# Mutating a nanobody against an ArsC family reductase

The target, an ArsC family reductase from Methylomonas: MQTHPIIVYGIKNCDSVKKARAWLDGRQLGYRFHDYRVDGLEPALLQQFIDKLGMDAVLNQRSSSWRQLGDEQKSDLTPEKTLQLMLSIPTLIKRPIVAIGDQLLIGFNPDQYAAML

The starting binder, a 119-residue nanobody: QVQLVESGGGLVQAGGSLRLSCGASGTRVDSAIMGWYRQASGKQRELVASIKLIDITEYADSVKGRFTISRDNAKNTVYLQMNSLKPEDTAVYYCKAVTLRRGKLVEYWGQGTQVTVSS

In silico complex, binder last:
Amino acid sequence: MQTHPIIVYGIKNCDSVKKARAWLDGRQLGYRFHDYRVDGLEPALLQQFIDKLGMDAVLNQRSSSWRQLGDEQKSDLTPEKTLQLMLSIPTLIKRPIVAIGDQLLIGFNPDQYAAML
Amino acid sequence: QVQLVESGGGLVQAGGSLRLSCGASGTRVDSAIMGWYRQASGKQRELVASIKLIDITEYADSVKGRFTISRDNAKNTVYLQMNSLKPEDTAVYYCKAVTLRRGKLVEYWGQGTQVTVSS
Repeated sequence: MQTHPIIVYGIKNCDSVKKARAWLDGRQLGYRFHDYRVDGLEPALLQQFIDKLGMDAVLNQRSSSWRQLGDEQKSDLTPEKTLQLMLSIPTLIKRPIVAIGDQLLIGFNPDQYAAML
Repeated sequence: QVQLVESGGGLVQAGGSLRLSCGASGTRVDSAIMGWYRQASGKQRELVASIKLIDITEYADSVKGRFTISRDNAKNTVYLQMNSLKPEDTAVYYCKAVTLRRGKLVEYWGQGTQVTVSS
């Protein structure tokens, strides 16, 4: 009996998302995959990620999308502007995020997965 | 602040039963990986039983079939039902909770409760 469903959030073709899904499949753990670009992204959900993990963890400043932003787009960022930017450019959102109840695993970290799953 | 308080330990004759309780505050038992560990005198602390967020349970081989871990979410309490106790089960039993705080693993431990099984 499973009290909390596992939800994997991310982008299907990302290597870290593939690794997380393979890790779960190898342990026969059921999950639902939520692709930011295919299934959409509610602003309230992204805000929940930010509230629990912090903007610095959720915003993927190592993405090519971040590097391609102009200086004007990166200046004067408020939390609200950053949220809207991530909603419009989902590759700016750290992936995967794996949810189990109200716990969030960010990135693919096999040791964290083994401890929590 | 998270606190875990064990109770229910004591002296019991071999073949008997005990039920340990771990009351939690500052965290929810259904929002953490909960586990029982034990440490016999002169030994390293070892996993006895754990229950994951998805209610998958794990048991040490030495206790399978005799011990059962469970949660009571209404009381915010985790239990270890110990049946068919053996002198080898004598140890201090510790409750453990594991959560994530801002992406980092955080472990919490209780103070422990002594279980002594006499022959």

The site comprised the target's strand residues I6, I100 and Q103 to I106, a helical stretch from Q112 to M116, and neighboring loops. The binder approached it with its three variable loops, CDR1 to CDR3. Both chains are numbered sequentially, without an antibody numbering scheme.

All structures and binding effects were predicted from computer models, not measured. Each mutant was built from and compared with the reference, the best design up to that point.

## L100F

Binder L100, in CDR3, packed against target L105, Q112 and M116, and its backbone hydrogen-bonded to target Q103. The predicted consequence of L100F was much weaker binding. The mutant could not be placed reliably, perhaps because a rigid ring fitted poorly where branched leucine had sat.

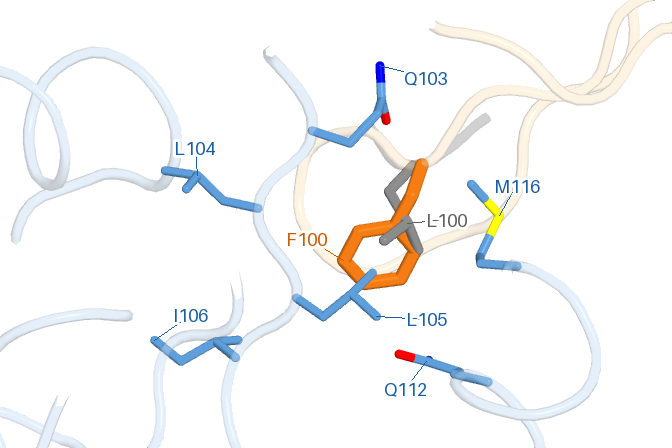
Binder L100F near target Q103, L105, Q112 and M116, with the old side chain gray, the new one orange and target residues blue. Only one of the repeated predictions is pictured each time, with dashes for its possible hydrogen bonds; some don't hold up in repeat predictions, and the text doesn't count them.

## D55T

Binder D55, in CDR2, hydrogen-bonded to target T3. Incorporating D55T was expected to reduce affinity. No dependable pose emerged; uncharged, branched threonine may have suited this spot less well than aspartate.

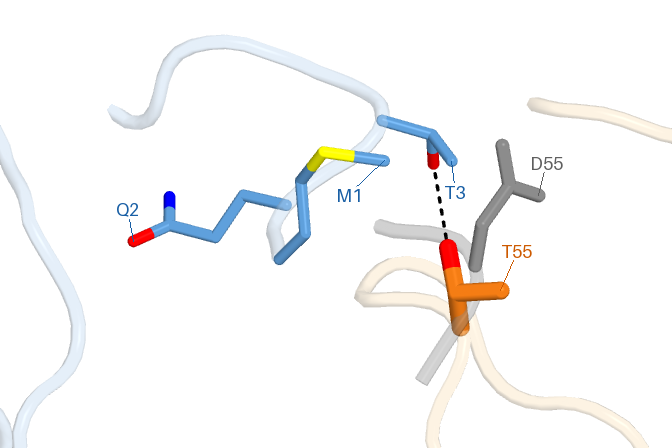
Binder D55T beside target M1, Q2 and T3.

## L100Y

Tyrosine replaced the binder leucine lying against target L105, Q112 and M116. Computationally, this mutant bound far less favorably than the reference. Its placement was uncertain, and the agreement with L100F suggested that the position accommodated aromatic rings poorly, with or without a hydroxyl.

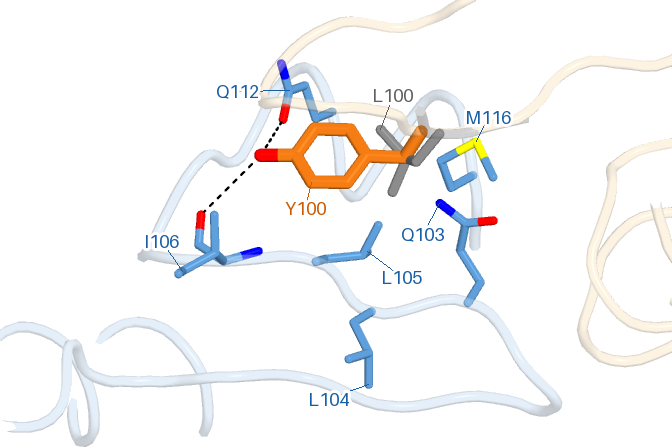
Binder L100Y near target Q103, L105, Q112 and M116.

## L53P + T99I

Binder L53, in CDR2, packed against target I100 and Q103, while binder T99, in CDR3, only grazed target Q103 and M116. Carrying L53P + T99I, the binder was predicted to bind much worse. Its pose was unresolved. Proline restricts the backbone and could have distorted CDR2, but the two effects were inseparable.

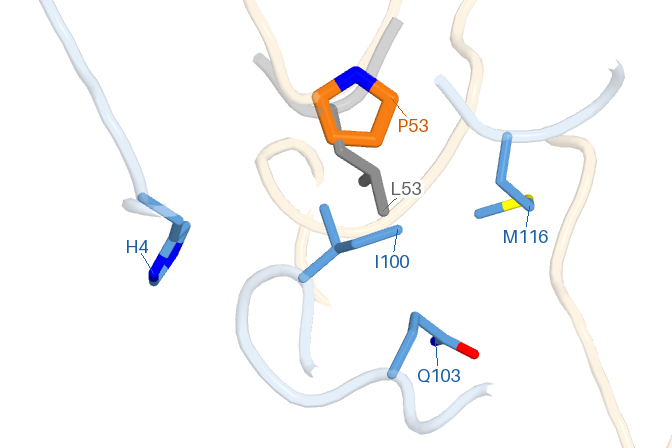
Binder L53P with target H4, I100, Q103 and M116.

## K52D + L53V + R102Q

Binder K52 hydrogen-bonded to the backbone of target A114 and packed against target L117. Binder L53 rested on target I100 and Q103, and binder R102 brushed the target's K52 to D56 region. The triple mutant was expected to show far weaker binding. No trustworthy complex resulted. Aspartate lacks lysine's reach and hydrogen-bond donor, one possible cause among the three changes.

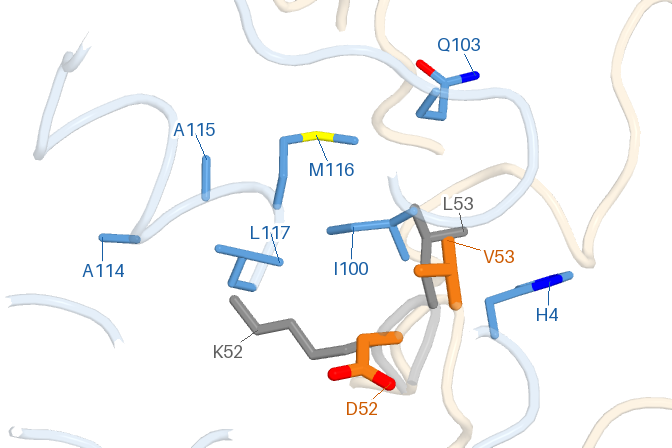
Binder K52D + L53V, overlaid on the reference pose, near target I100, Q103, A114 and L117.

## L53Y

Here only the binder leucine facing target I100 and Q103 was changed. The computed effect of L53Y was a large loss of binding. The model gave no clear orientation, and tyrosine was plausibly the wrong shape for the space leucine had filled.

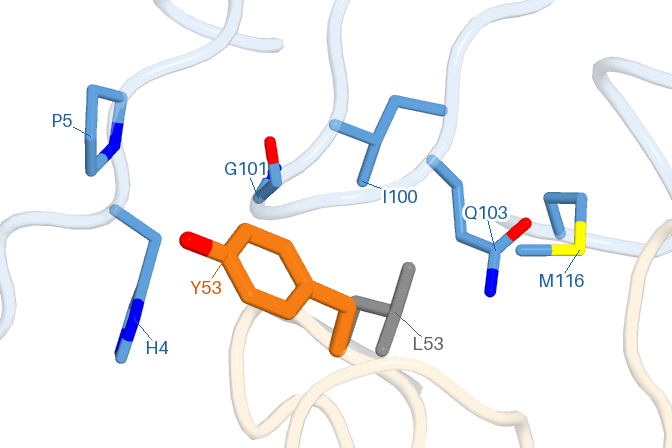
Binder L53Y near target I100, G101, Q103 and M116.

## L53N + L100S

Both binder leucines made packing contacts, L53 with target I100 and Q103, and L100 with target L105, Q112 and M116. Introducing L53N + L100S lowered the predicted affinity. The arrangement remained doubtful; smaller polar side chains would presumably have buried less nonpolar surface.

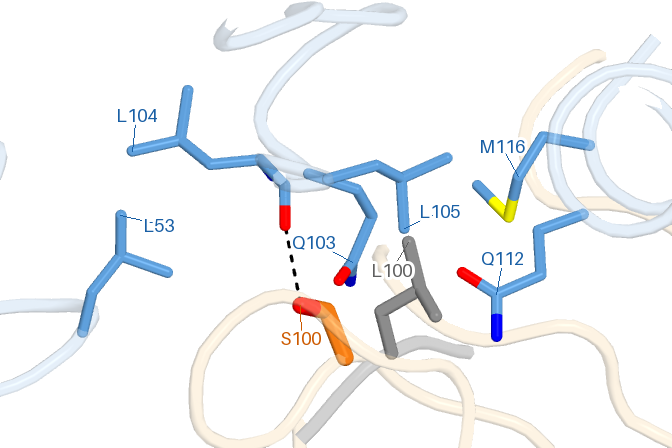
Binder L100S near target Q103, L105, Q112 and M116.

## L53Q + D55L + T99N

These mutations altered binder L53, against target I100 and Q103, binder D55, bonded to target T3, and the lightly engaged binder T99. In the calculations, the mutant compared very unfavorably with the reference. It found no convincing pose. Making a packing residue polar and a hydrogen-bonding residue nonpolar could each have contributed.

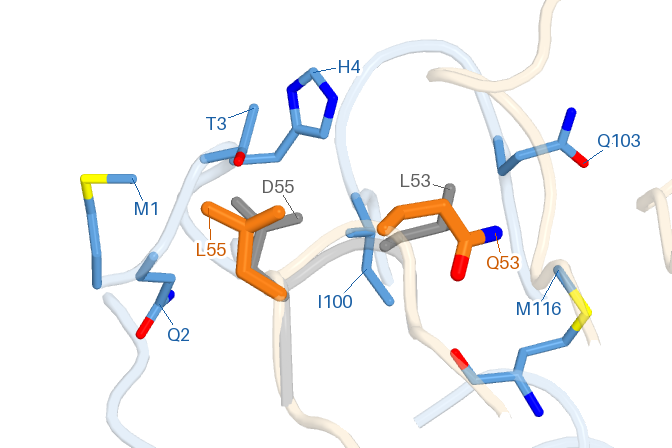
Binder L53Q + D55L, overlaid on the reference pose, near target T3, I100 and Q103.

## I54H + G103V

Binder I54 packed against target Q2, I6 and L29, and the backbone of binder G103 hydrogen-bonded to target Q112. With I54H + G103V, modelled binding was much worse. The complex was poorly defined. Histidine may have mismatched a largely nonpolar patch, or valine may have hindered a CDR3 conformation open to glycine.

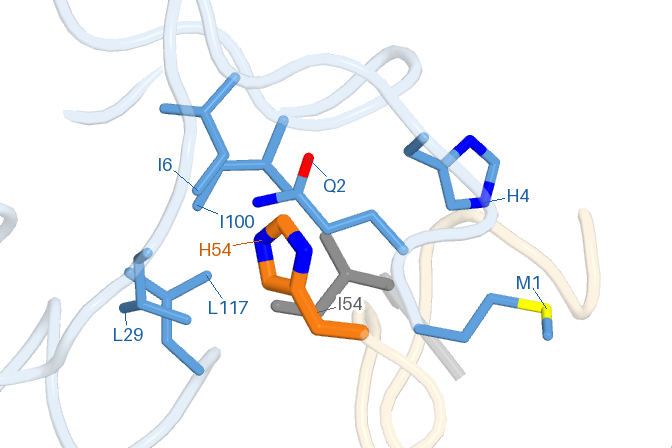
Binder I54H near target Q2, I6, L29 and I100.

## L53I + D55E + L105N

Binder L53 lay on target I100 and Q103, binder D55 bonded to target T3, and binder L105, in CDR3, covered target A115 and M116. This mutant was predicted to show weaker binding. No pose was secure. Two substitutions were conservative, but the third put a polar amide against nonpolar side chains; none could be singled out.

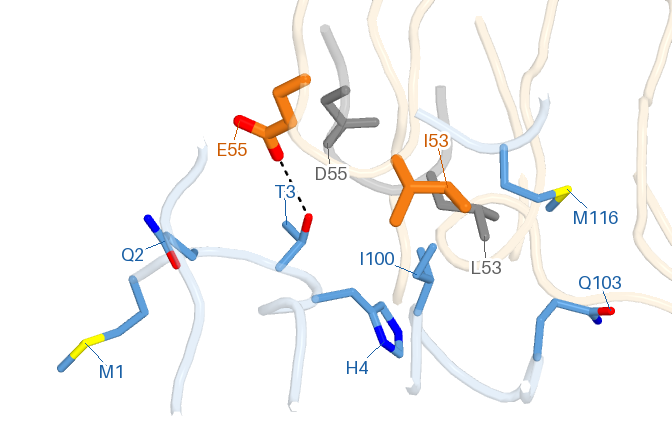
Binder L53I + D55E near target T3, H4, I100 and Q103.

## L53R + D55N

Binder L53 again supplied the contact with target I100 and Q103, and binder D55 the bond to target T3. The predicted result of L53R + D55N was a steep decline in binding. Docking was ambiguous. A charged group beside target I100 may have been costly, although the loss of aspartate could also have mattered.

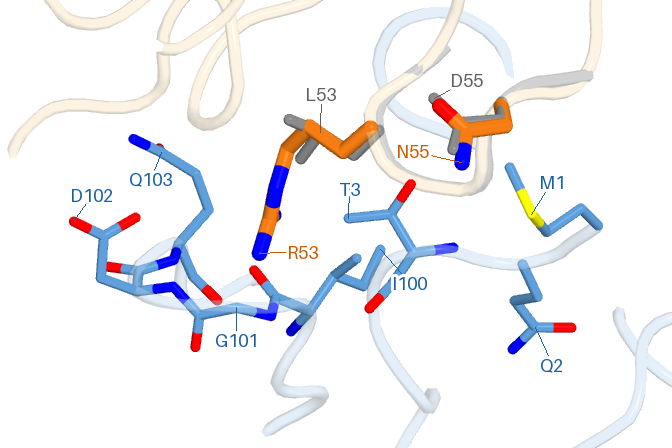
Binder L53R + D55N, overlaid on the reference pose, near target T3, I100, D102 and Q103.

## L53Y + I56V + L100I

This mutant changed the binder leucines facing target I100 and target L105, together with binder I56, which skimmed target L29. Incorporating the three was expected to reduce affinity. The pose was again unreliable, so contacts could not explain why the loss was milder than for L53Y alone.

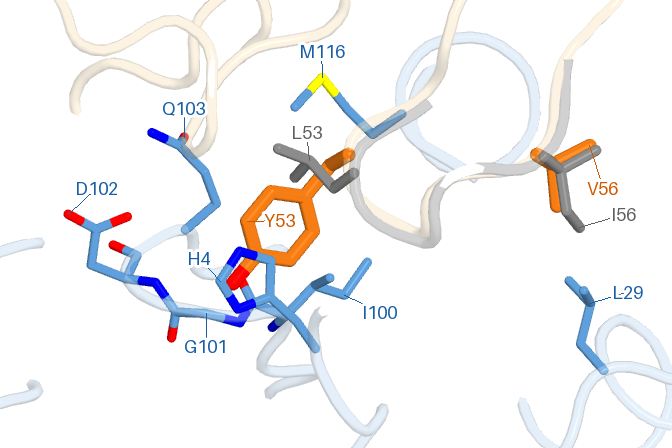
Binder L53Y + I56V, overlaid on the reference pose, near target L29, I100 and Q103.

## I33M + L105P

Binder I33, in CDR1, packed against target M116, and binder L105 against target A115 and M116. Computationally, I33M + L105P bound far more favorably and became the reference.

Binder M33 made only glancing contact with target A115 and M116, while binder P105 packed against target Q112. Binder K52 gained packing on target M116, and binder L53 formed a backbone-to-backbone hydrogen bond with that residue. Binder S31 and G103 lost their backbone bonds to target Q103 and Q112, respectively. Proline may have stiffened CDR3 and helped the loops reseat around target M116, but neither mutation was tested alone.

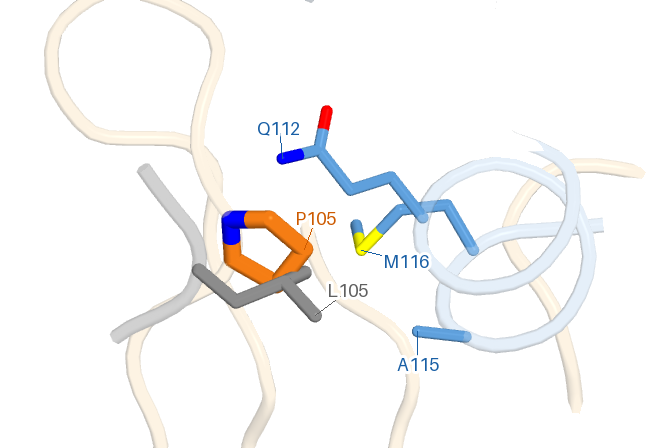
Binder L105P with target Q112, A115 and M116.

## D30L + L100F + G103F

In the new reference, the backbone of binder D30 bonded to target H4. Binder L100 packed along target Q103 to L105 and M116, and binder G103 lay lightly against target residues including I106 and Q112. Carrying D30L + L100F + G103F, the binder was predicted to bind much worse. It lacked a well-defined pose. Two rings may have crowded CDR3, consistent with the earlier L100F result, though D30L was not separated from them.

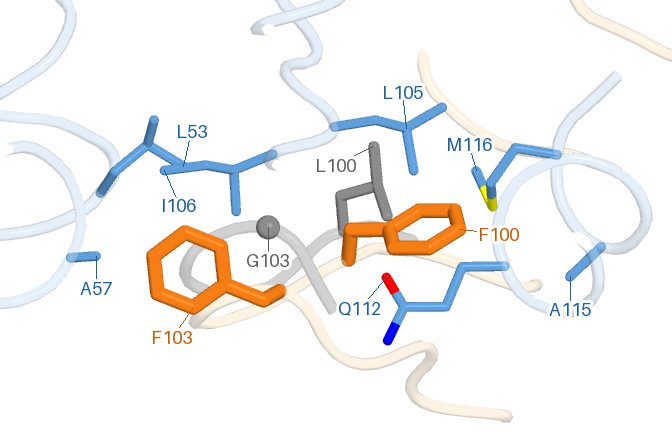
Binder L100F + G103F, overlaid on the reference pose, near target L105, I106, Q112 and M116.

## K52L

Binder K52 hydrogen-bonded to the backbone of target A114 and packed against target M116 and L117. The K52L mutant was expected to show far weaker binding. Its position could not be established. Leucine, like the aspartate tried earlier, has no side-chain donor, suggesting that lysine's amino group mattered as well as its nonpolar stem.

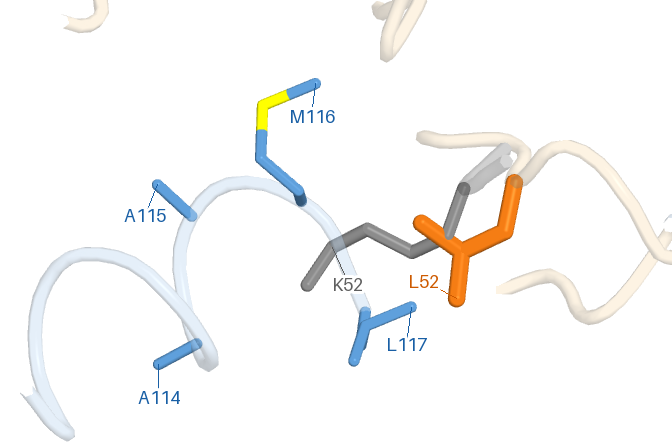
Binder K52L, overlaid on the reference pose, beside target A114 to L117.

## S31R

Binder S31, in CDR1, hydrogen-bonded to target D102 and packed against target Q103. The predicted consequence of S31R was improved binding, and it became the reference, retaining I33M + L105P.

Binder R31 formed a salt bridge with target D102 and still packed against target Q103. Binder I54 gained a backbone bond to target T3, whereas binder D30, D55 and L100 lost hydrogen bonds. Pairing opposite charges probably outweighed those losses, which also suggested that the bond from binder D55 was dispensable here.

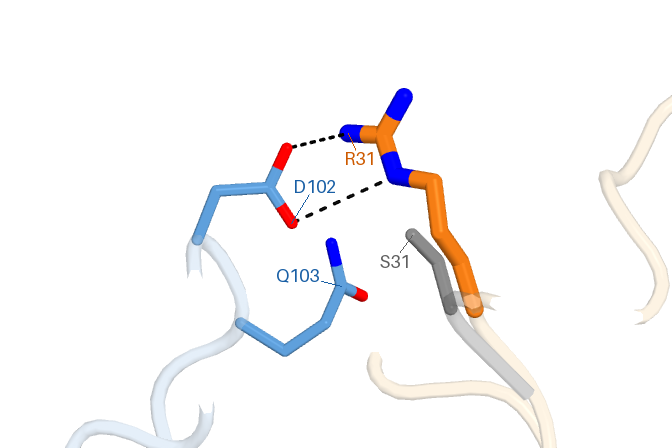
Binder S31R with target D102 and Q103.

## M33A + I54L + T57I

Binder M33 grazed target A115 and M116. Binder I54 packed against target Q2, I6 and L29 and bonded to the backbone of target T3, while binder T57 had no persistent contact. Incorporating M33A + I54L + T57I raised the predicted affinity, and all three were kept.

Binder A33 packed against target M116, binder L54 shifted onto target P5, I6 and I100, and binder I57 still made no lasting contact. Binder R31 added a backbone bond to target Q103, and binder K52 added packing on target A115. Alanine may have allowed a closer approach and leucine a better fit in the nonpolar patch, but individual contributions remained unknown.

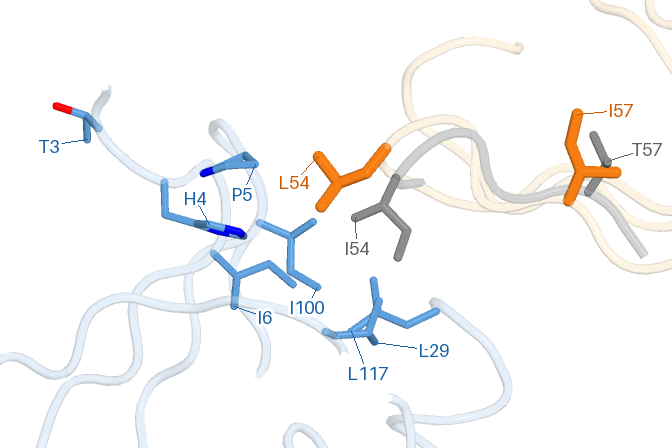
Binder I54L + T57I with target P5, I6, L29 and I100.

## The resulting design

The best design carried S31R + I33A + I54L + T57I + L105P. It had a confidently modelled interface and was predicted to bind far better than the starting nanobody.

Its sequence: QVQLVESGGGLVQAGGSLRLSCGASGTRVDRAAMGWYRQASGKQRELVASIKLLDIIEYADSVKGRFTISRDNAKNTVYLQMNSLKPEDTAVYYCKAVTLRRGKPVEYWGQGTQVTVSS

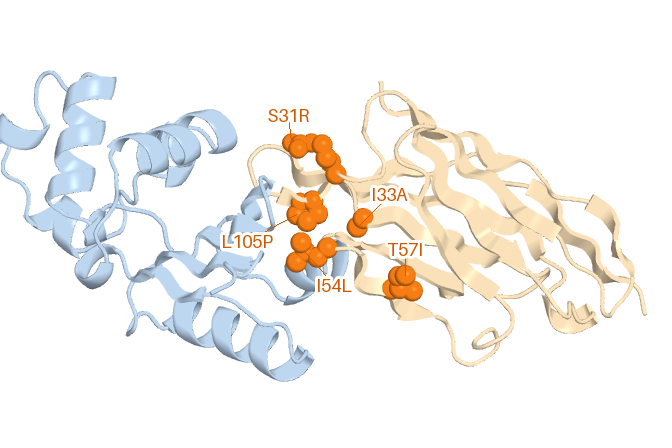
The final complex, with the target pale blue, the binder pale orange and side chains differing from the start shown as orange spheres.

## What this target wants from a binder

The predictions favored compact packing around target M116, supplied by binder A33, K52, L53, V98, L100 and P105. They also favored aliphatic side chains at binder positions 53, 54 and 56, covering the nonpolar surface of target P5, I6, L29, I100 and L117. Alanine at binder 33, leucine at 54 and proline at 105 were supported only in combinations.

The preferred polar anchors were binder R31, paired with target D102, and binder K52, donating a hydrogen bond to the backbone of target A114. Binder G103 and K104 also bonded to the backbone of target I106.

The predictions argued against aromatic rings at binder positions 53 and 100, leucine in place of binder K52, and threonine in place of binder D55. Every mutant that replaced binder L53, L100 or G103 fared worse, often alongside other mutations, so the models favored keeping both leucines and the glycine.